The target, a beta-lactamase hydrolase domain-containing protein from Nostoc: MINAIQINEYLTTTGQVIPKQLEQAIQEGFKSVLNLRSPDELGFSQDEQKVAEALGLHYTNVPLKVDLKNLNEEAITKILRTLEQIPKPAVVHCAAGMRYRLELHS

The starting design, an 87-residue minibinder: MREIKRLRVEAESFEDVVIQIIFIILDVDERGGSKVPEDLVFSKEEIDDNNVILTIDTKDFTYIFDINEDEDVVVMRAIVKEKEEEQ

This is the structural model for those sequences.
Amino acid sequence: MINAIQINEYLTTTGQVIPKQLEQAIQEGFKSVLNLRSPDELGFSQDEQKVAEALGLHYTNVPLKVDLKNLNEEAITKILRTLEQIPKPAVVHCAAGMRYRLELHS
Amino acid sequence: MREIKRLRVEAESFEDVVIQIIFIILDVDERGGSKVPEDLVFSKEEIDDNNVILTIDTKDFTYIFDINEDEDVVVMRAIVKEKEEEQ
Repeated sequence: MINAIQINEYLTTTGQVIPKQLEQAIQEGFKSVLNLRSPDELGFSQDEQKVAEALGLHYTNVPLKVDLKNLNEEAITKILRTLEQIPKPAVVHCAAGMRYRLELHS
Repeated sequence: MREIKRLRVEAESFEDVVIQIIFIILDVDERGGSKVPEDLVFSKEEIDDNNVILTIDTKDFTYIFDINEDEDVVVMRAIVKEKEEEQ
């Protein structure tokens, strides 16, 4: 499988995927890929959709471009609704992937 | 309201912070890829040029995300509170 962080039974997150990782995802039973990168950003994979769909993965691109001032409800709810609708298990990716998460359980 | 979860995230981008916000909501509000929490109420308070507090209310929970930009790093402190049953 790809270098990824499993969030729950149905969702896994990672950084930018290459075709070999998409092949691995289908072999591991993933049904879809959600690409959060913007088509105009450096390193966006122009052929990812074609490769994913050729392998039998459902592909969705929801560009996520946010900063401190433009972070808003629409950005968050659009991704949440997309995740609800796409086939699972799903891979969700951005450019670099999740750096880390510190949990302090109470 | 009762605090049920508290965590701190450090990321190099706001996109990573947004992804974490989404996964926290999905982890807490019973999703696993099946449902969006209903009745989301979103509010945003700009504390200063480098600090925003984002509050998200769902039927059963309140999420408070205190987001700070500090040099090359975005730091988020998240608190999740469970709403009391009112029947």

The site is largely hydrophobic. The binder's first helix lies against target L36, L64, I79, L80 and M98, with its F14 beside the target loop spanning V66 to L71. Its second strand meets that loop and target helix residues E73 and I76, while its first strand and the following loop approach target R101 and R99.

All structures and binding outcomes here are computed estimates, and none has been checked by experiment. Each variant is built on the reference, meaning the best design so far, and compared with it. Residues belong to the binder unless marked as the target's.

## Variant 1: V52A

Carrying V52A, the modeled complex appears more stable than the starting design. This third-strand position touches target L68 as either valine or alanine. Elsewhere, V18 reaches target L71, R6 meets target L104, and E10 forms a backbone hydrogen bond with target Y100. The smaller side chain may let the partners settle together more comfortably. V52A enters the reference.

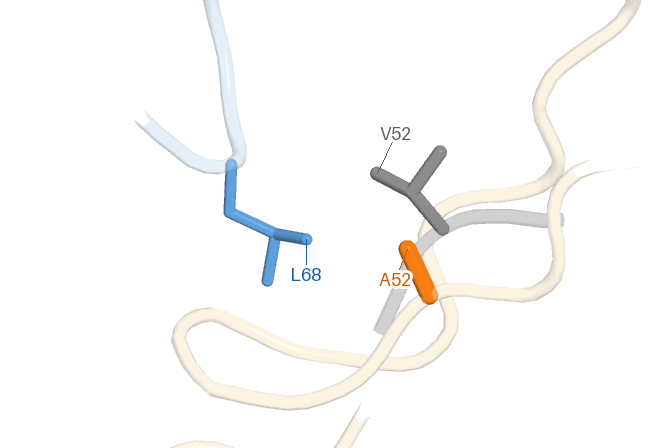
V52A beside target L68, with the old side chain in gray, the new one in orange and the target in blue. The close-ups each come from a single predicted structure, whose polar contacts are dashed; the description keeps to bonds found in a majority of the models.

## Variant 2: F23L, L26F

If F23L and L26F are tested together, they are predicted to come out ahead of the reference. The aromatic ring effectively moves one turn along the first helix. L23 keeps target I7 and T13 while trading target V92 for L83. F26 retains target L80 and extends to target L11, L83 and E84. The ring may find more nonpolar surface there, though neither substitution is tested alone. Both are kept.

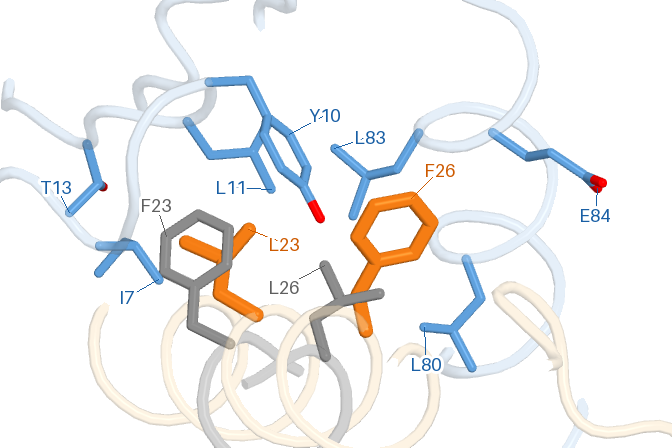
F23L and L26F among target I7, L11, T13, L80, L83 and E84.

## Variant 3: R6S, E12I, F14V, E46M

Under R6S, E12I, F14V and E46M, the interface is expected to become neither stronger nor weaker. I12 gives up a salt bridge to target R99, and V14 loses target V66 and L71. Meanwhile, M46 settles against target L68, E15 hydrogen-bonds to the backbone of target V66, and S6 preserves the backbone bond to target L104. Gains may offset losses, and the reference stays.

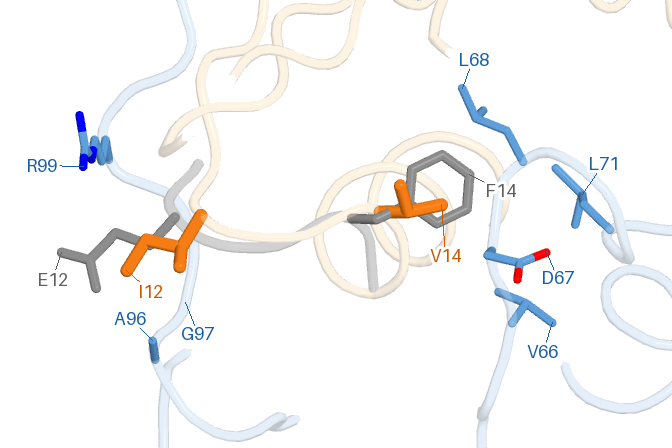
F14V and E12I with target V66, D67, L68, L71 and R99.

## Variant 4: I19M, Q20M, K44R, V73K

Carrying I19M, Q20M, K44R and V73K, the binder is predicted to bind like the reference. In the first helix, M19 exchanges target L64 for V92 and H93, while M20 gains target I7 but loses a hydrogen bond to target R101. R44 still donates hydrogen bonds to the target loop's backbone, and K73 makes no lasting contact. None is adopted.

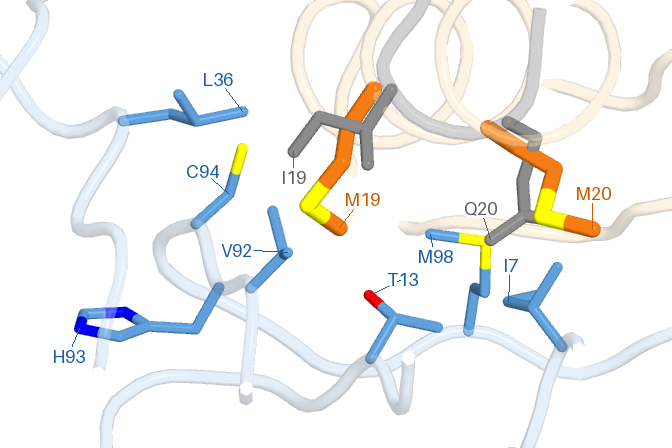
I19M and Q20M near target I7, L36, V92, H93, C94 and M98.

## Variant 5: L7F, F14Y, I22L, I25K

With L7F, F14Y, I22L and I25K, the modeled binder appears to hold the target far less tightly. F7 loses target R101, Y14 loses target L71, and loop residues V36 and L40 shed contacts with the target helix. L22 and K25 keep their partners, but K25 brings a charge beside the nonpolar target L80. Any of these could contribute, and the set is discarded.

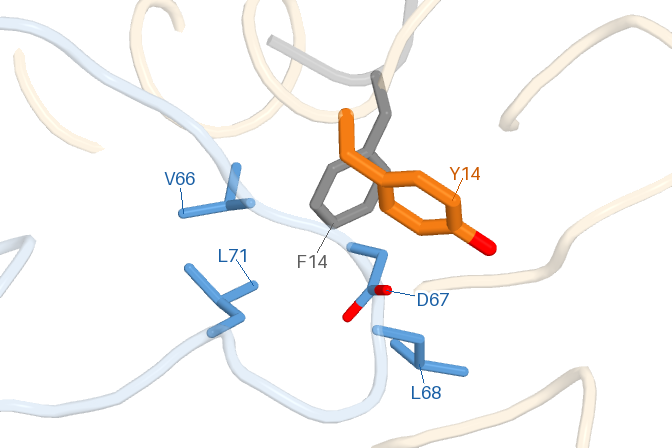
F14Y beside target V66, D67, L68 and L71.

## Variant 6: F42N

The predicted binding verdict for F42N: worsened. From the second strand, phenylalanine spans target L71, N72, E73 and I76. Asparagine keeps only target E73, where a backbone hydrogen bond forms. That bond apparently cannot repay the loss of a broad ring against leucine and isoleucine, so F42 stays.

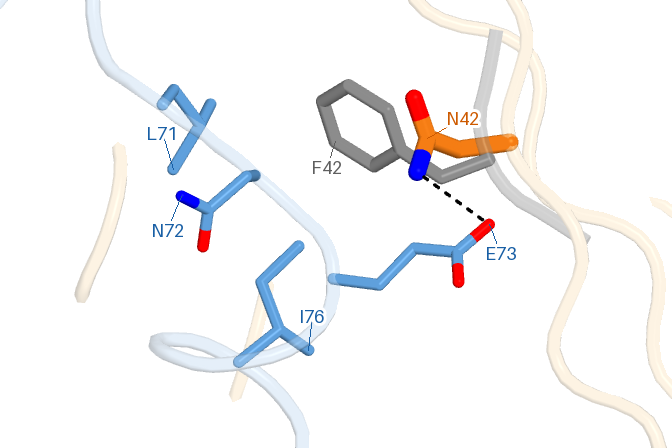
F42N with target L71, N72, E73 and I76.

## Variant 7: R8K

Carrying R8K, the modeled complex appears as stable as the reference. This first-strand residue pairs with target L102 through its backbone, which either side chain allows. Lysine also touches and hydrogen-bonds to target Y100, perhaps gaining little because water competes for such bonds. R8 remains in the reference.

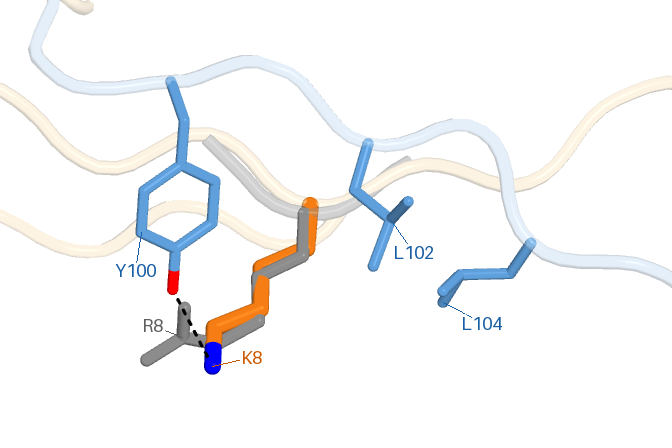
R8K alongside target Y100, L102 and L104.

## Variant 8: R8F, E46Q

If R8F and E46Q are tested, they are expected to finish level with the reference. F8 maintains the backbone pairing with target L102, and Q46, like the glutamate before it, only grazes target L68 and K69. New contacts elsewhere, including K5 against target E103, bring no clear benefit. The reference is unchanged.

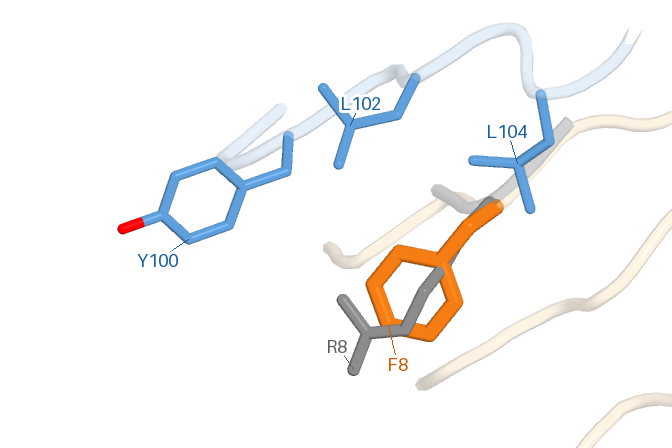
R8F alongside target Y100, L102 and L104.

## Variant 9: I19H, Q20W, E30W, F42Q

Under I19H, Q20W, E30W and F42Q, the interface is predicted to become much weaker. The first helix actually gains contacts: H19 hydrogen-bonds to target T13, W20 spreads to target I5, I7, T13 and Y100, and W30 meets target Y10. However, Q42 loses target I76, as N42 did, and the first strand loses bonds to target E103 and L104. The added bulk may disturb the overall fit. The set is dropped.

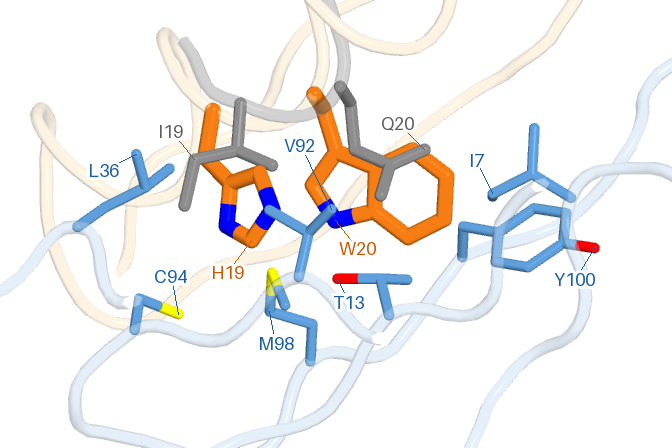
I19H and Q20W among target I7, T13, L36, C94, M98 and Y100.

## Variant 10: L54F

Carrying L54F, the binder is computed to bind about as well as the reference. The larger third-strand side chain keeps target L71 and adds target L68, but K44 loses its hydrogen bond to the backbone of target L71. The effects may cancel, and L54 is retained.

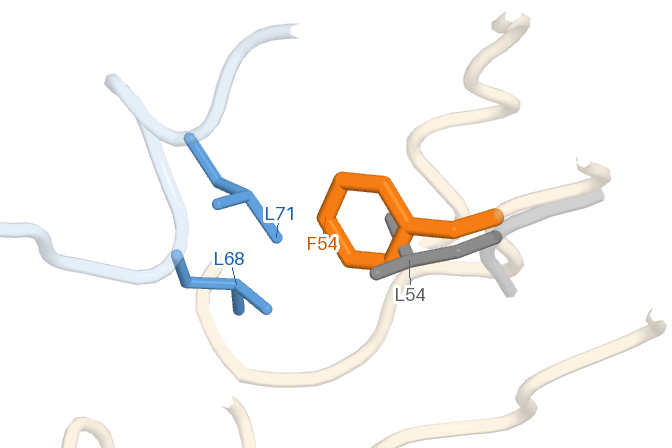
L54F next to target L68 and L71.

## Variant 11: R6F, I19Q

With R6F and I19Q, the binder is predicted to bind just as tightly. F6 loses the backbone bond to target L104. Q19 leaves target L64 but stays against target L36 and C94, reaches target V92 and hydrogen-bonds to target T13. Finding that partner may be what makes an amide tolerable in these nonpolar surroundings. Neither substitution is kept.

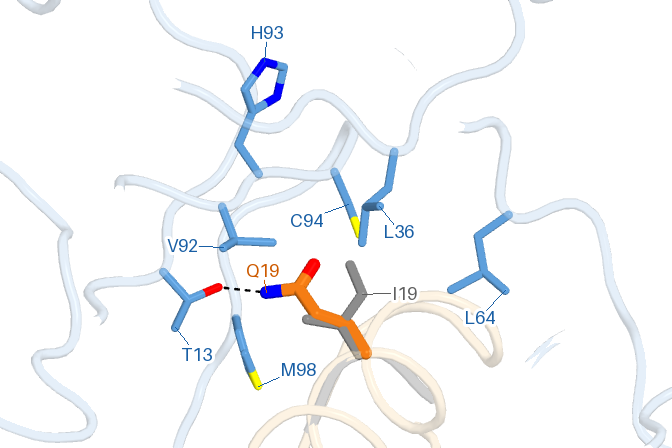
I19Q surrounded by target T13, L36, L64, V92 and C94.

## Variant 12: R2P, L7Y, R8F, E15Q

The computed binding verdict for R2P, L7Y, R8F and E15Q: improved. Y7 keeps target R101 and adds target E103, F8 rests against target Y100, and I4 extends the backbone pairing to target S106. In the helix, Q15 hydrogen-bonds to the backbone of target V66, which glutamate only skimmed. Position 2 has no stable contact before or after. R8F brought no gain alongside E46Q, so it probably does not explain this result alone. All four enter the reference.

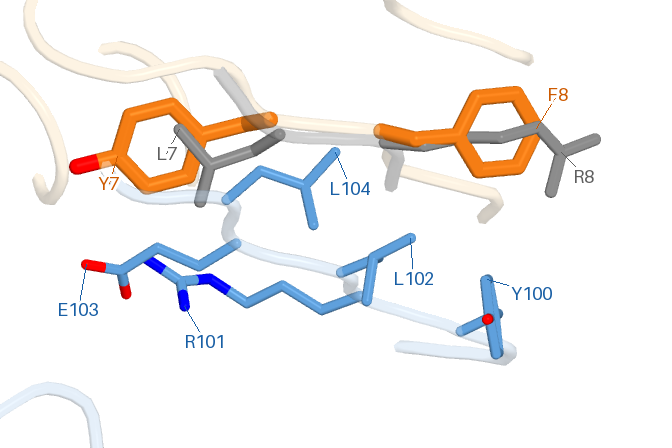
L7Y and R8F along target Y100, R101, L102, E103 and L104.

## Variant 13: V28N, K44L

Carrying V28N and K44L, the modeled complex appears less stable than the reference. The K44 amino group donates hydrogen bonds to the backbone of target L68, K69 and L71, which a leucine side chain cannot do. This is the likelier cause, although N28, away from the target, might also unsettle the binder's helix. Both are discarded.

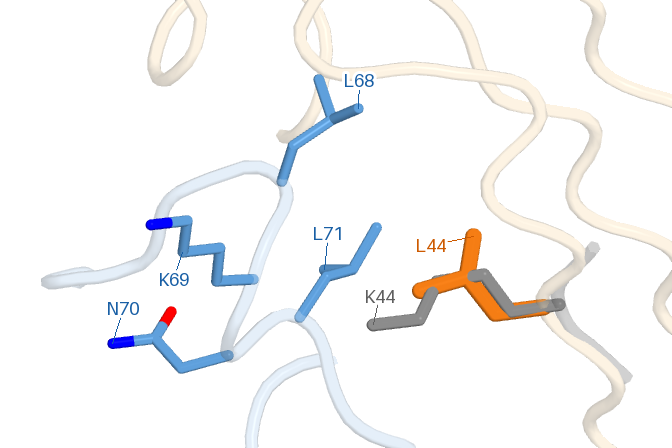
K44L beside target L68, K69, N70 and L71.

## Variant 14: V9M, Q15V

If V9M and Q15V are tested, they are predicted to fall behind the reference. M9 touches target M98 as valine did. V15 meets target L64 but forfeits the hydrogen bond to target V66, and E10 loses its salt bridge to target R99. The lost polar contacts may explain the decline, though the substitutions cannot be separated. The reference stands.

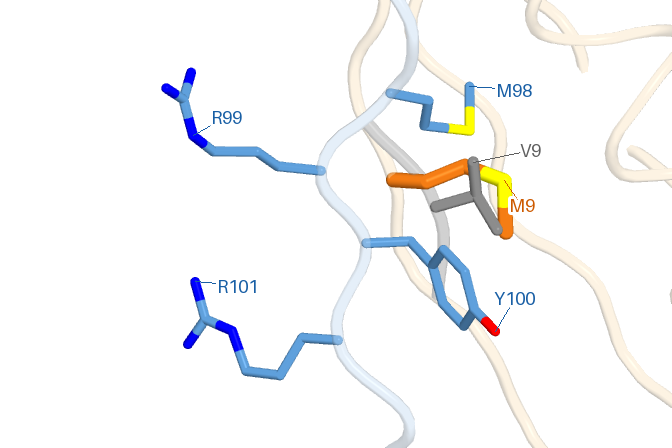
V9M near target M98, R99, Y100 and R101.

## Variant 15: D49E

Under D49E, the interface is expected to keep about the same strength. The longer loop side chain loses the salt bridge to target K69 and only brushes target L68. That bridge seems to contribute little, as is common for charge pairs exposed to water. D49 stays.

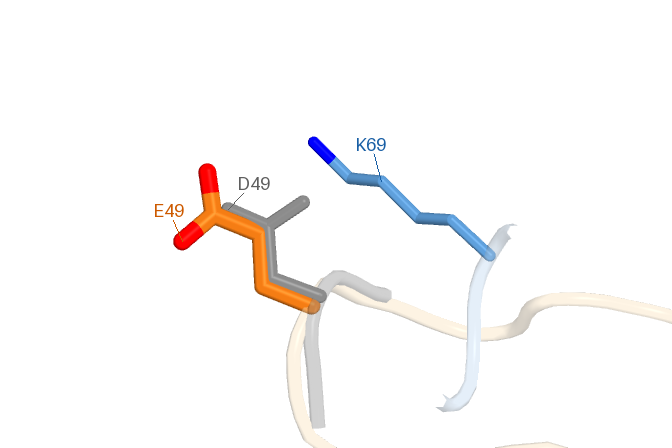
D49E near target K69.

## Variant 16: V36P

Carrying V36P, the binder is predicted to bind far worse than the reference. This loop position still touches target L80 and E84, so local contacts do not explain the drop. Farther away, I4, Y7 and E10 lose contacts with target S106, E103 and R99, respectively. Proline restricts the backbone and removes its amide hydrogen, which may alter how the whole binder sits. V36 is retained.

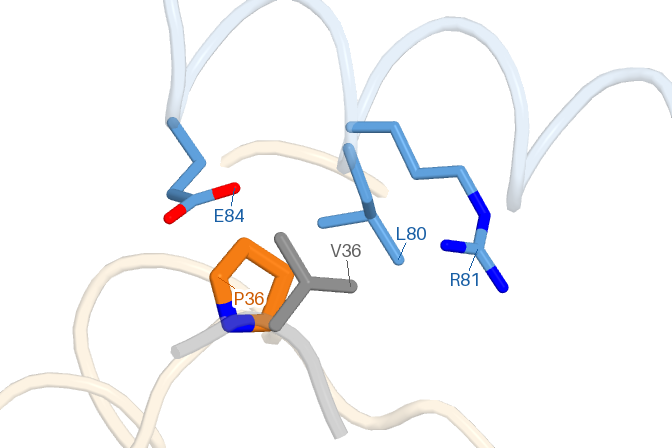
V36P beside target L80, R81 and E84.

## Variant 17: F14Q, K35A, D49E, L54M

With F14Q, K35A, D49E and L54M, the modeled binder appears to bind less tightly. Q14 hydrogen-bonds to the backbone of target L68 but surrenders the ring's contacts with target V66, D67 and L71. M54 gains contact with target L71, while K44 loses its bond there. Position 35 stays peripheral and D49E alone was neutral, so suspicion falls on F14Q and L54M. None is kept.

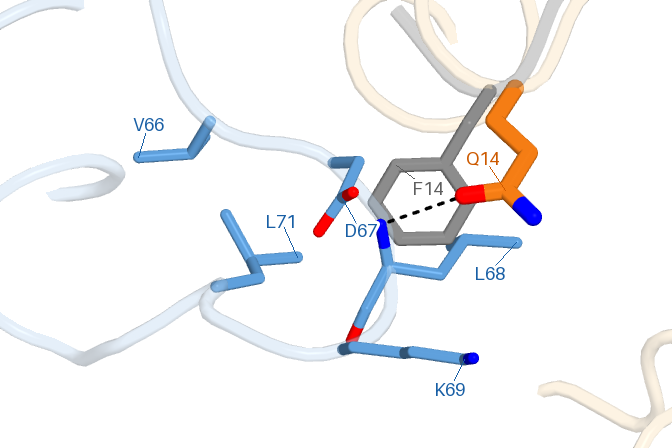
F14Q against target V66, D67, L68, K69 and L71.

## Variant 18: Y7L, Q20E, L40Q, D49K

The predicted binding verdict for Y7L, Q20E, L40Q and D49K: greatly worsened. E20 turns a hydrogen bond with target R101 into a salt bridge, but L7 loses that arginine, Q40 loosens from target E73, and K49 cannot pair with target K69. I4 also loses its backbone bond to target S106. A charge beside target M98 may add a cost for shedding water. The set is rejected.

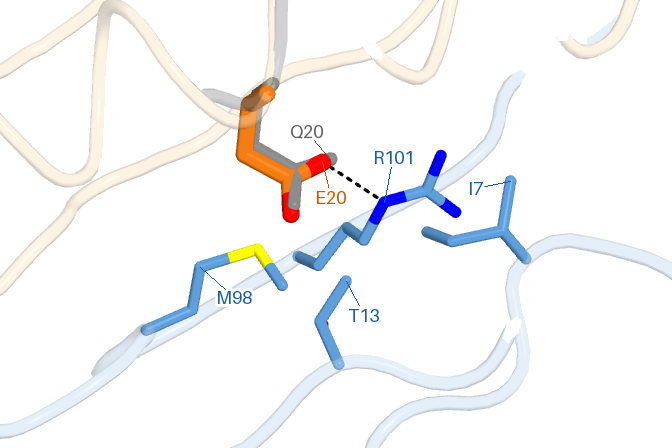
Q20E with target I7, T13, M98 and R101.

## Variant 19: F8H, F14L, F26Y, V36P

Carrying F8H, F14L, F26Y and V36P, the modeled complex appears far less stable than the reference. H8 loses target Y100 and the backbone bond to target L102, L14 loses target L71, Y26 loses target L83, E84 and K88, and P36 disengages. V36P alone caused a large decline, so the cost of the others is uncertain. The reference holds.

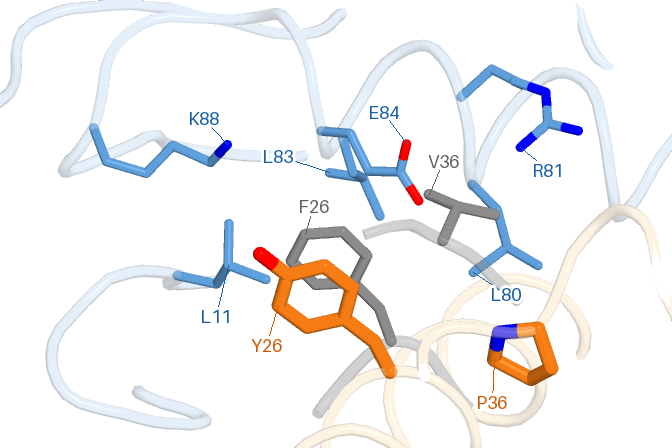
F26Y and V36P near target L11, L80, L83, E84 and K88.

## The final design

The best design is variant 12, which carries R2P, L7Y, R8F, E15Q, F23L, L26F and V52A. It is predicted to bind far better than the starting design, and its interface is modeled with confidence.

Its sequence: MPEIKRYFVEAESFQDVVIQIILIIFDVDERGGSKVPEDLVFSKEEIDDNNAILTIDTKDFTYIFDINEDEDVVVMRAIVKEKEEEQ

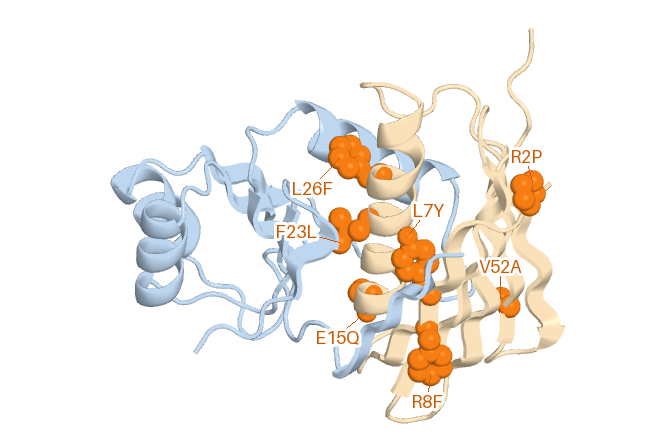
The final complex, with the target in pale blue, the binder in pale orange and side chains that differ from the start as orange spheres.

## What this target wants from a binder

The predictions favor a helix with a broad hydrophobic face. F14 and V18 cover the target loop around V66 and L71, while I22, L23, I25 and F26 cover the target helix from I76 to E84. Leucine at 23 with phenylalanine at 26 is preferred to the reverse. Position 19 is more permissive, accepting methionine or glutamine in combined variants.

They also favor a first strand that pairs its backbone with target R99 through S106. Aromatic residues at 7 and 8 and a hydrogen-bond donor at helix position 15 are supported as a group, together with P2. Around the target loop, the preferred side chains are a large nonpolar one at 42, a long donor such as lysine at 44 and a small one at 52.

The clearest things to avoid are proline at 36 and a polar amide at 42. Combined variants also caution against leucine at 44, glutamine at 14, new charges at 20 or 25 and several bulky additions to the helix at once. An extra hydrogen bond or salt bridge does not ensure better predicted binding, especially when hydrophobic packing or strand pairing is lost along the way.